Biochemist: The target is a bacterial transport-associated OB type 1 domain-containing protein, or possibly one domain of it, and the binder is a 93-residue minibinder.

Target: MMSLELDVKIGVGTKVILGVKASSVAIAKDFSGELSYANQLELVIQNIQEGELLCSLDLKAKNFELESIITLASKNRMKLQVTDTITALIKSSDLYITAVL

Starting binder: GPPRFSPETRREFAAILDEALRAARDGPQVLYSARSSDGRALLAAIAIRRSLMVVALLKTESGRWLKAALDVDDVSMTADEILDRLDEQFRNQ

Here is the predicted structure of the unmutated complex.
Amino acid sequence: MMSLELDVKIGVGTKVILGVKASSVAIAKDFSGELSYANQLELVIQNIQEGELLCSLDLKAKNFELESIITLASKNRMKLQVTDTITALIKSSDLYITAVL
Amino acid sequence: GPPRFSPETRREFAAILDEALRAARDGPQVLYSARSSDGRALLAAIAIRRSLMVVALLKTESGRWLKAALDVDDVSMTADEILDRLDEQFRNQ
């Protein structure tokens, strides 16, 4: 099971940790047009770990850290590199609350 | 009774959603969250470029937590409309 924590200290008196399966996080690079995804988080690739068939991306913005897992073929086709700015696409139904602080 | 937010919880969560909606219109990517005063509900809202990701939990009388989630594409939607949509999801579970 792979998960990612979004940890932003905002709100009335209670902090929560959100999670999402890394395989549920889609990536877009240099895209223009319309998407059915309401959320489009701009993140920077911090690290790329390549496996045989899959590729794990560590993604970060000031208040957000995510992992995305995509195919190695997609990573190569999109020419993703550490420091690239990309858009992470997530459905709210794929988020879960993992902790209350 | 059917699972839904209490009137008090709706008032508390509406305030948070109003902030999240404002942030989504003009602000940076921001996570808003709250726990209801009665401890029976949780809300998380992520404001993202003119939209929100909203996730809520509601504790039933049996102690089980129900989940509702909503992608808000239209930030002219009100906090009350968002809460109505979440209550509808709870009711259908």
């Amino acid at each position: 099971m792979m998960s990612l924590e979004l940890d932003v200290k905002i709100g009335v008196g209670t902090k929560v940790i959100l999670g999402v399966k890394a395989s549920s996080v889609a990536i877009a690079k240099d895209f223009s047009g319309e998407l059915s995804y309401a959320n489009q988080l701009e993140l920077v690739i911090q690290n790329i770990q390549e496996g045989e068939l899959l590729c794990s991306l560590d993604l970060k913005a000031k208040n957000f850290e995510l992992e995305s897992i995509i195919t190695l073929a997609s990573k190569n086709r999109m020419k993703l590199q550490v420091t690239d700015t990309i858009t992470a696409l997530i459905k709210s139904s794929d988020l879960y609350i993992t902790a209350v602080l | 009774g059917p699972p839904r937010f209490s009137p008090e919880t709706r008032r508390e969560f509406a305030a948070i959603l109003d902030e999240a909606l404002r942030a989504a219109r003009d602000g940076p990517q921001v996570l808003y969250s709250a726990r209801s005063s009665d401890g029976r509900a949780l809300l998380a809202a992520i404001a993202i470029r003119r939209s929100l990701m909203v996730v809520a939990l509601l504790k039933t009388e049996s102690g089980r937590w129900l989940k509702a989630a909503l992608d808000v594409d239209d930030v002219s939607m009100t906090a009350d409309e968002i809460l109505d949509r979440l209550d509808e999801q709870f009711r259908n579970q």

Where do they meet?

Structural biologist: The binder's four-stranded sheet covers the target's hydrophobic Leu18, Leu41, Phe64, Leu95 and Ile97, with polar contacts around target Ala38, Glu42, Ser92 and Ser93. All structures and binding outcomes here are computed, not measured.

Biochemist: Each step alters the running best. What about p.Val55Ile with p.Leu57Arg?

Structural biologist: These strand 3 residues rest on target Leu95 and Ile97, respectively. Predicted binding is essentially unchanged, so the starting design stays. Ile55 keeps its contact, while Arg57 only grazes Ile97.

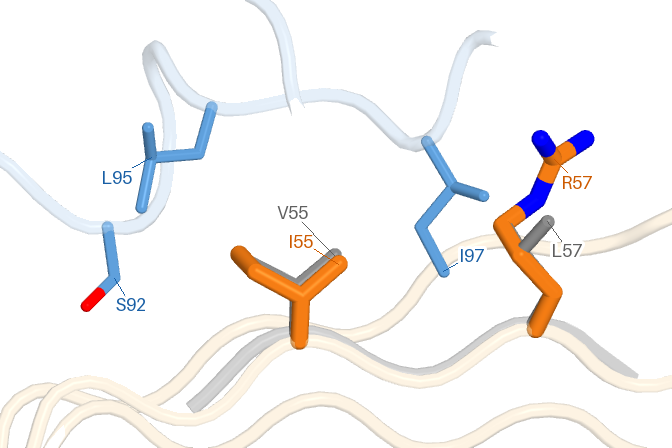
p.Val55Ile and p.Leu57Arg near target Leu95 and Ile97, with old side chains gray, new ones orange and target residues blue. Only one of the repeated predictions is pictured each time, with dashes for its possible hydrogen bonds; the text counts only contacts that most of the models share.

Biochemist: And p.Arg35Met with p.Leu70Phe?

Structural biologist: Arg35, in strand 1, brushes target Thr14; Leu70, in strand 4, hydrogen-bonds through its backbone to target Ser92. The variant is a far poorer predicted binder, with no reliable pose. Phenylalanine could make the same backbone bond, so the contacts leave this unexplained.

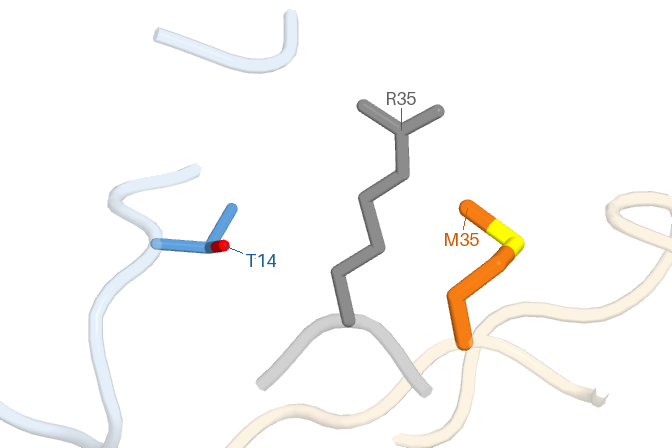
p.Arg35Met near target Thr14, overlaid on the earlier pose.

Biochemist: How about p.Ala34Val and p.Asp73Phe?

Structural biologist: Ala34 skims target Val12 and Thr14, and loop residue Asp73 lies against target Ala38. Predicted binding is much weaker, and the docking becomes uncertain. Either larger side chain may be hard to accommodate.

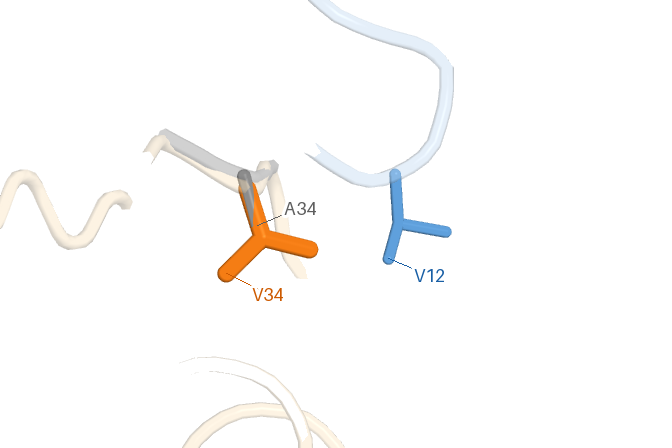
p.Ala34Val near target Val12, overlaid on the earlier pose.

Biochemist: What do p.Ser33Ala and p.Met53Tyr do?

Structural biologist: Ser33 lightly touches the target between Ile10 and Val16. Met53, in strand 3, nestles among target Asn39, Ile90, Ser92 and Leu95. This pair is predicted to bind far more weakly, without a dependable pose. A rigid ring may not fit where flexible methionine does.

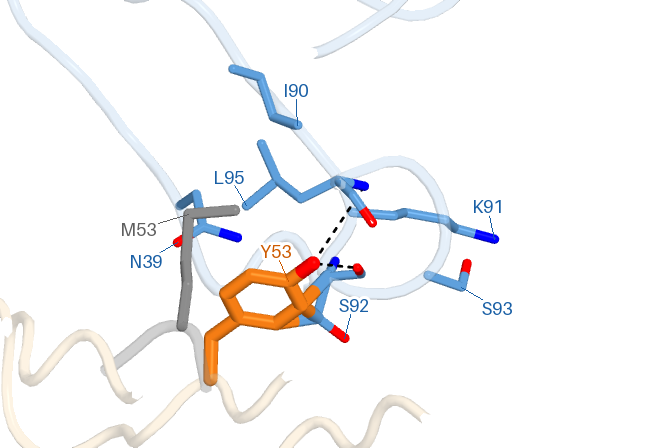
p.Met53Tyr among target Asn39, Ile90, Ser92 and Leu95.

Biochemist: And p.Arg35Pro with p.Ile48Met?

Structural biologist: Arg35 has its light contact with target Thr14, and Ile48, in strand 2, leans on target Gln40 and Leu41. The prediction hardly moves, so neither swap is kept. Pro35 makes no lasting contact, Met48 meets target Asn39 and Leu41, and binder Asp71 adds a backbone bond to target Ser92. Arginine seems dispensable here.

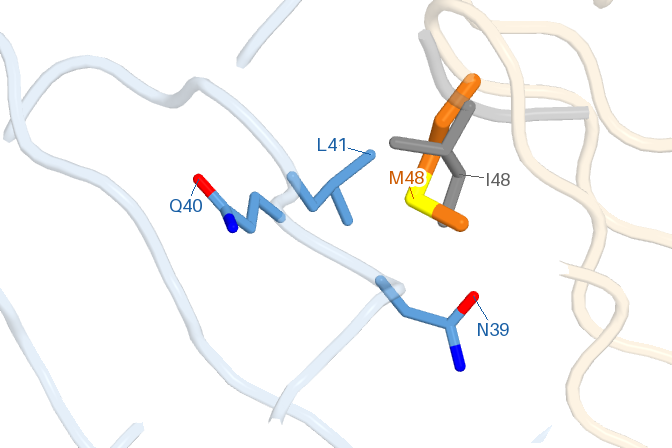
p.Ile48Met beside target Asn39, Gln40 and Leu41.

Biochemist: What about p.Ile48Ser with p.Leu57Tyr?

Structural biologist: Ile48 sits on target Gln40 and Leu41, and Leu57 on target Ile97. The result is a better predicted binder and becomes the running best. Ser48 hydrogen-bonds to Gln40's backbone, while Tyr57 both packs against Ile97 and bonds to its backbone. Either hydroxyl may help by satisfying an exposed backbone group.

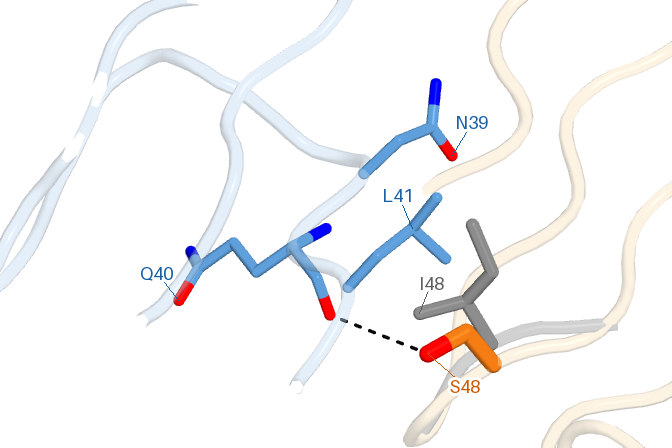
p.Ile48Ser beside target Asn39, Gln40 and Leu41.

Biochemist: Then p.Arg22Lys and p.Arg35Glu?

Structural biologist: Arg22, in helix 1, has no regular target contact; Arg35 grazes target Thr14 and Val100. Predicted binding weakens sharply, and no convincing pose emerges. Charge reversal might matter, but such sparse contacts explain little.

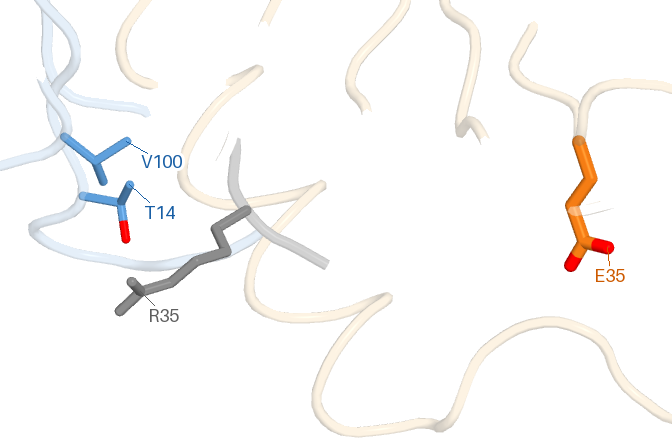
p.Arg35Glu near target Thr14 and Val100, overlaid on the earlier pose.

Biochemist: And p.Gln29Glu with p.Lys67Glu?

Structural biologist: Gln29, in strand 1, contacts target Leu41, Glu42 and Phe64 and bonds to Glu42's backbone. Lys67, in strand 4, bonds to the backbone of target Ser93 and Leu95. This is a much poorer predicted binder, with no trustworthy placement. Glutamate cannot donate hydrogen bonds to backbone carbonyls, and Glu29 might also repel target Glu42.

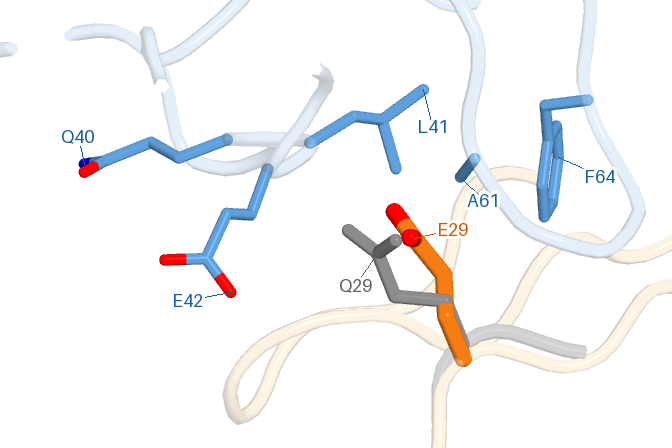
p.Gln29Glu near target Leu41, Glu42 and Phe64, overlaid on the earlier pose.

Biochemist: How do p.Ser51Lys and p.Lys67Ser fare?

Structural biologist: Ser51, in strand 3, bonds to target Asn39 and Ala38's backbone; Lys67 reaches the backbone of target Ser93 and Leu95. The variant is predicted to bind more weakly. Lys51 merely rests on Ala38, and Ser67 seems too short to reach the target. Binder Asp71 gains a backbone bond to target Ser92, apparently insufficient compensation.

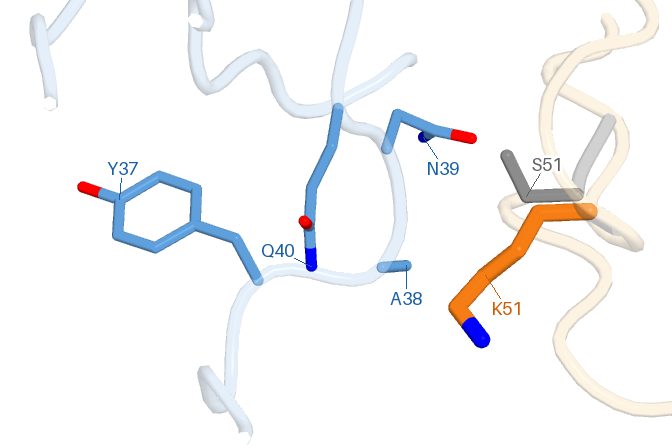
p.Ser51Lys beside target Ala38 and Asn39.

Biochemist: What about p.Ile46Ala with p.Lys67Gly?

Structural biologist: Ile46, in strand 2, covers target Leu18 and Phe64, and Lys67 holds the same backbone bonds. Predicted binding is far weaker, with the pose unresolved. Trimming both probably sacrifices hydrophobic packing and a polar anchor together.

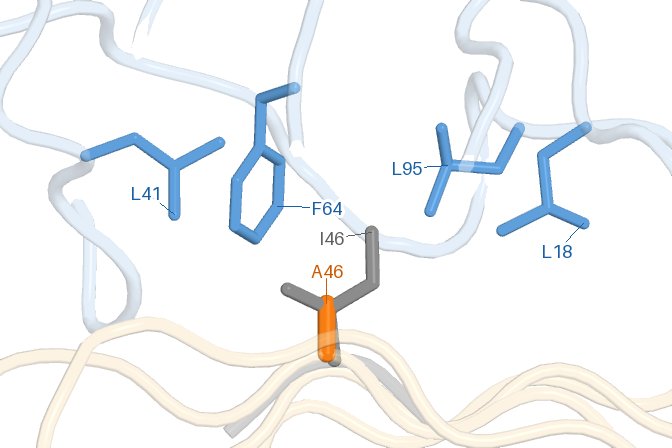
p.Ile46Ala near target Leu18, Leu41 and Phe64.

Biochemist: And p.Ile16Val with p.Leu31Ile?

Structural biologist: Ile16, in helix 1, has no persistent target contact, while Leu31, in strand 1, touches target Leu18. This design is predicted to bind more tightly, and both swaps carry forward. Val16 meets target Val12, and Ile31 meets target Leu6, Val8 and Phe64. Broader hydrophobic coverage is a plausible reason.

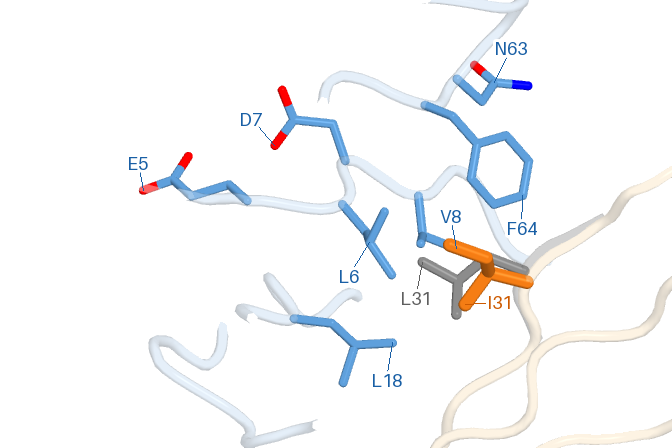
p.Leu31Ile near target Leu6, Val8, Leu18 and Phe64.

Biochemist: Then p.Met53Thr and p.Lys67Tyr?

Structural biologist: Met53 fills the space among target Asn39, Leu41, Ile90, Ser92 and Leu95, and Lys67 still bonds to target Ser93 and Leu95. A far poorer predicted binder results, lacking a credible pose. Threonine may underfill that space, and tyrosine lacks lysine's charged tip.

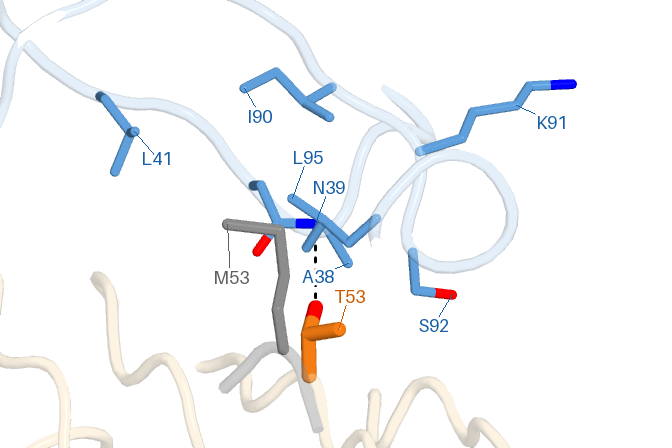
p.Met53Thr among target Asn39, Leu41, Ile90 and Leu95.

Biochemist: What of p.Ile31Leu with p.Ser33Ala?

Structural biologist: Ile31 contacts target Leu6, Val8 and Phe64, and Ser33 contacts target Val16. Predicted binding is weaker. Leu31 shifts to target Ile10 and Leu18, retaining Phe64, and Ala33 stays on Val16. Binder Ser51 and Asp71 gain bonds to target Asn39. Isoleucine may fit better, though the lost hydroxyl could also contribute.

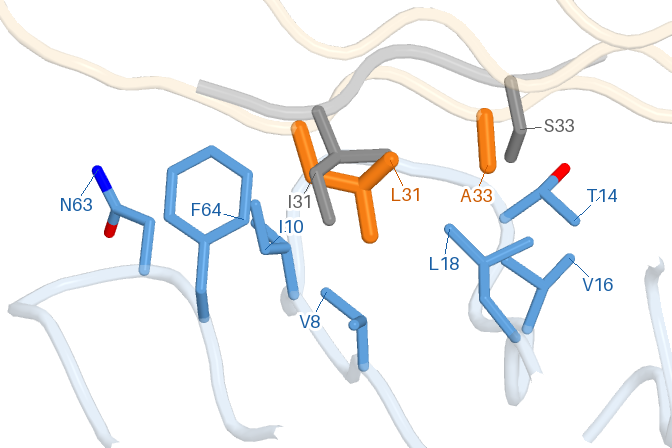
p.Ile31Leu and p.Ser33Ala near target Val8, Val16, Leu18 and Phe64.

Biochemist: And p.Ser51His with p.Asp71Thr?

Structural biologist: Ser51 lies against target Ala38 and Asn39, bonding to Ala38's backbone. Asp71, in strand 4, bonds to both backbone and side chain of target Ser92. The pair is predicted to bind much more weakly. Both new residues touch Ala38, displacing binder Asp73's contact, but His51 makes no hydrogen bond and Thr71 keeps only part of the Ser92 network. Those losses probably matter.

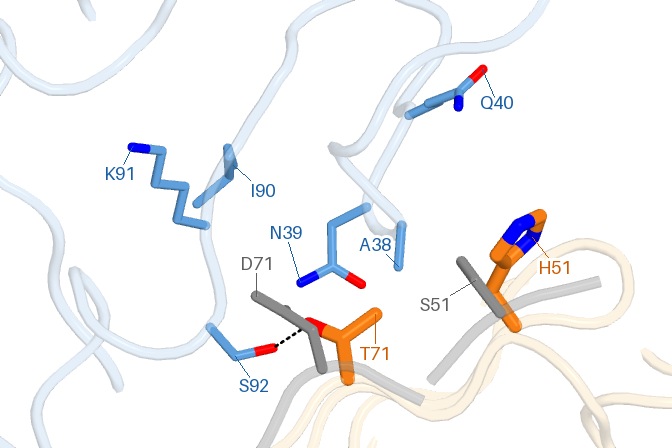
p.Asp71Thr and p.Ser51His near target Ala38, Asn39 and Ser92.

Biochemist: How about p.Tyr32Arg and p.Asp71Arg?

Structural biologist: Tyr32 skims target Val8, and Asp71 grips target Ser92. This makes a far poorer predicted binder. Arg32 finds no stable partner, while Arg71 turns to target Ala38, Asn39 and Ser36's backbone. Binder Asp73 loses Ala38, and binder Arg49 gains bonds to target Gln40 and Thr87. The new bonds apparently cannot replace the hold on Ser92.

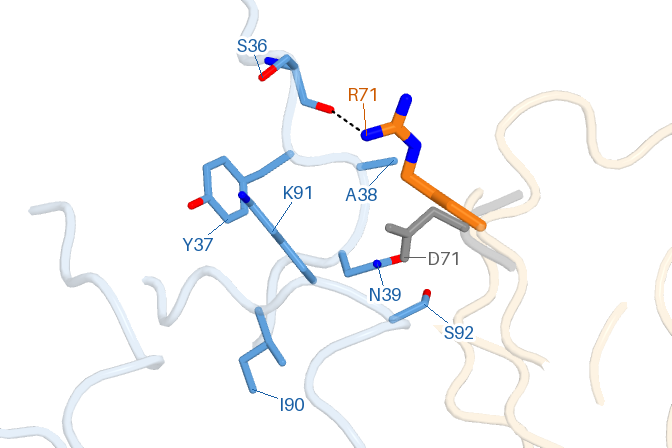
p.Asp71Arg near target Ser36, Ala38, Asn39 and Ser92.

Biochemist: And p.Ser33Ala with p.Val55Ala?

Structural biologist: Ser33 touches target Val16, and Val55 touches target Leu95. Predicted binding is much weaker, with no settled pose. Ala33 retains a pose when paired with Leu31, so suspicion falls on shrinking Val55, or on the combination.

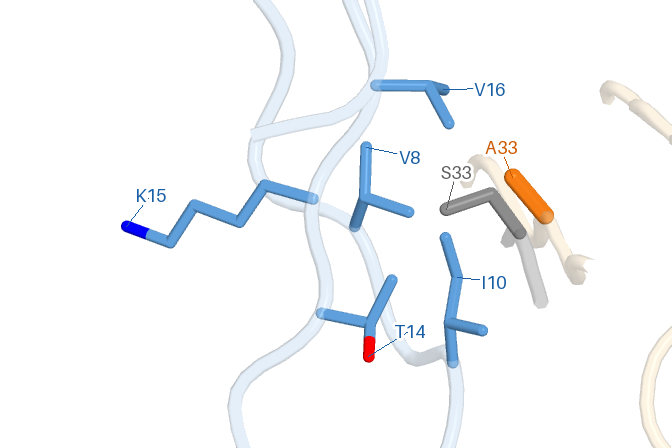
p.Ser33Ala near target Thr14, Lys15 and Val16.

Biochemist: What about p.Arg35Tyr with p.Lys67Arg?

Structural biologist: Arg35 brushes target Thr14 and Val100; Lys67 bonds to the backbone of target Ser93 and Leu95. The variant is predicted to bind far more weakly. Yet Tyr35 packs against Thr14, and Arg67 keeps those bonds while adding target Ser92's backbone. Binder Val55 loses Leu95, but the contacts don't explain so large a drop.

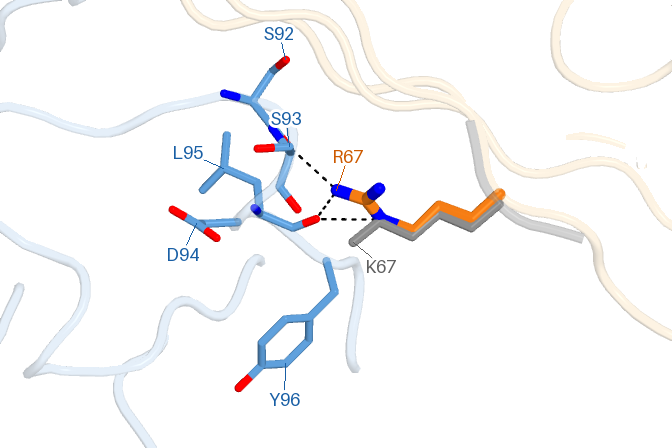
p.Lys67Arg beside target Ser92, Ser93 and Leu95.

Biochemist: Then p.Ser51Asn and p.Val54Glu?

Structural biologist: Ser51 contacts target Ala38 and Asn39, bonding to Ala38's backbone, and neighbouring strand residue Val54 grazes target Ser92. It is a much poorer predicted binder. Asn51 only touches Ala38, Glu54 still grazes Ser92, and binder Val55 loses target Leu95. The missing hydrogen bond may hurt, or glutamate may unsettle the binder's sheet.

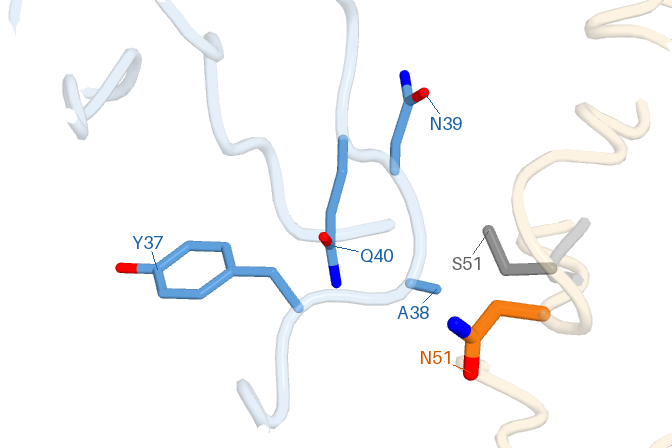
p.Ser51Asn beside target Ala38 and Asn39.

Biochemist: And p.Ser33Asp with p.Thr78Ser?

Structural biologist: Ser33 rests on target Val16, while loop residue Thr78 has no consistent target contact. The variant is predicted to bind more tightly and becomes the running best. Asp33 lies along target Gly13 to Val16, bonding to Thr14's side chain and the backbone of Thr14, Lys15 and Val16. Binder Ile31 gains target Gly11, and Arg35 bonds to target Leu101's backbone, though Val55 loses Leu95. Ser78 stays clear of the target, so the likelier cause is a carboxylate gathering the loop's backbone NH groups.

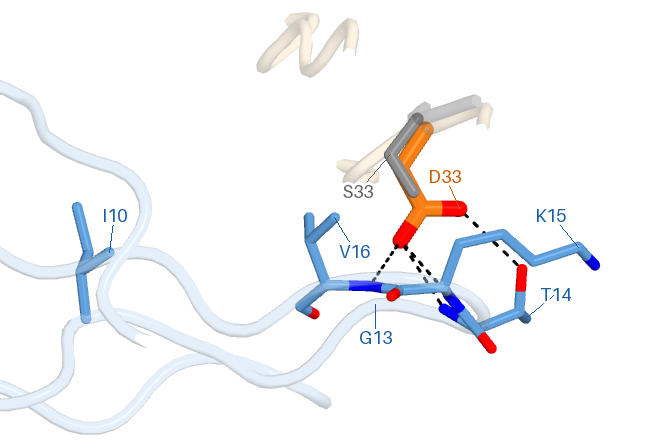
p.Ser33Asp beside target Gly13, Thr14, Lys15 and Val16.

Biochemist: Which design is best overall?

Structural biologist: That one, carrying p.Ile16Val, p.Leu31Ile, p.Ser33Asp, p.Ile48Ser, p.Leu57Tyr and p.Thr78Ser. It is a far better predicted binder than the start, with a confidently modelled interface.

Final binder: GPPRFSPETRREFAAVLDEALRAARDGPQVIYDARSSDGRALLAAIASRRSLMVVAYLKTESGRWLKAALDVDDVSMSADEILDRLDEQFRNQ

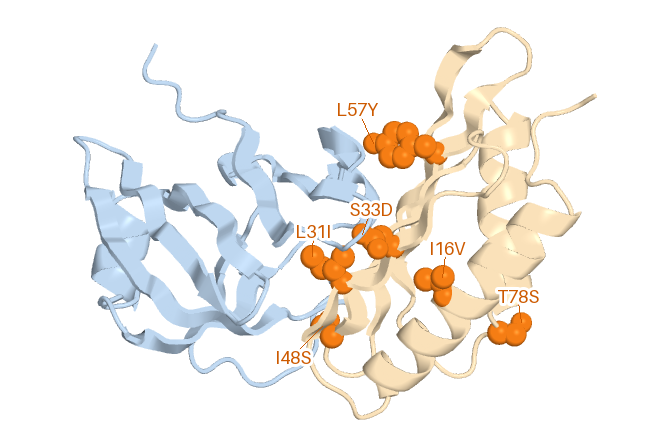
The final complex, with the target pale blue, the binder pale orange and side chains that differ from the start as orange spheres.

Biochemist: So what does this target want?

Structural biologist: The predictions favor a hydrophobic centre: binder Ile31 and Ile46 against target Phe64, flexible Met53 against target Ile90 and Leu95, and Leu42 and Tyr57 against target Ile97.

Around it, they favor polar side chains that reach the target's backbone. Binder Asp33 holds the Thr14 loop, Gln29 holds Glu42, small Ser51 holds Ala38, Tyr57 holds Ile97, Lys67 holds Ser93 and Leu95, and Asp71 holds Ser92. Ser48's bond does not persist in the final model.

They disfavor shrinking binder Ile46 or Val55, enlarging Ser51, and replacing Met53, Lys67 or Asp71 with the alternatives tried. Because every swap comes paired with another, each of these preferences remains an inference.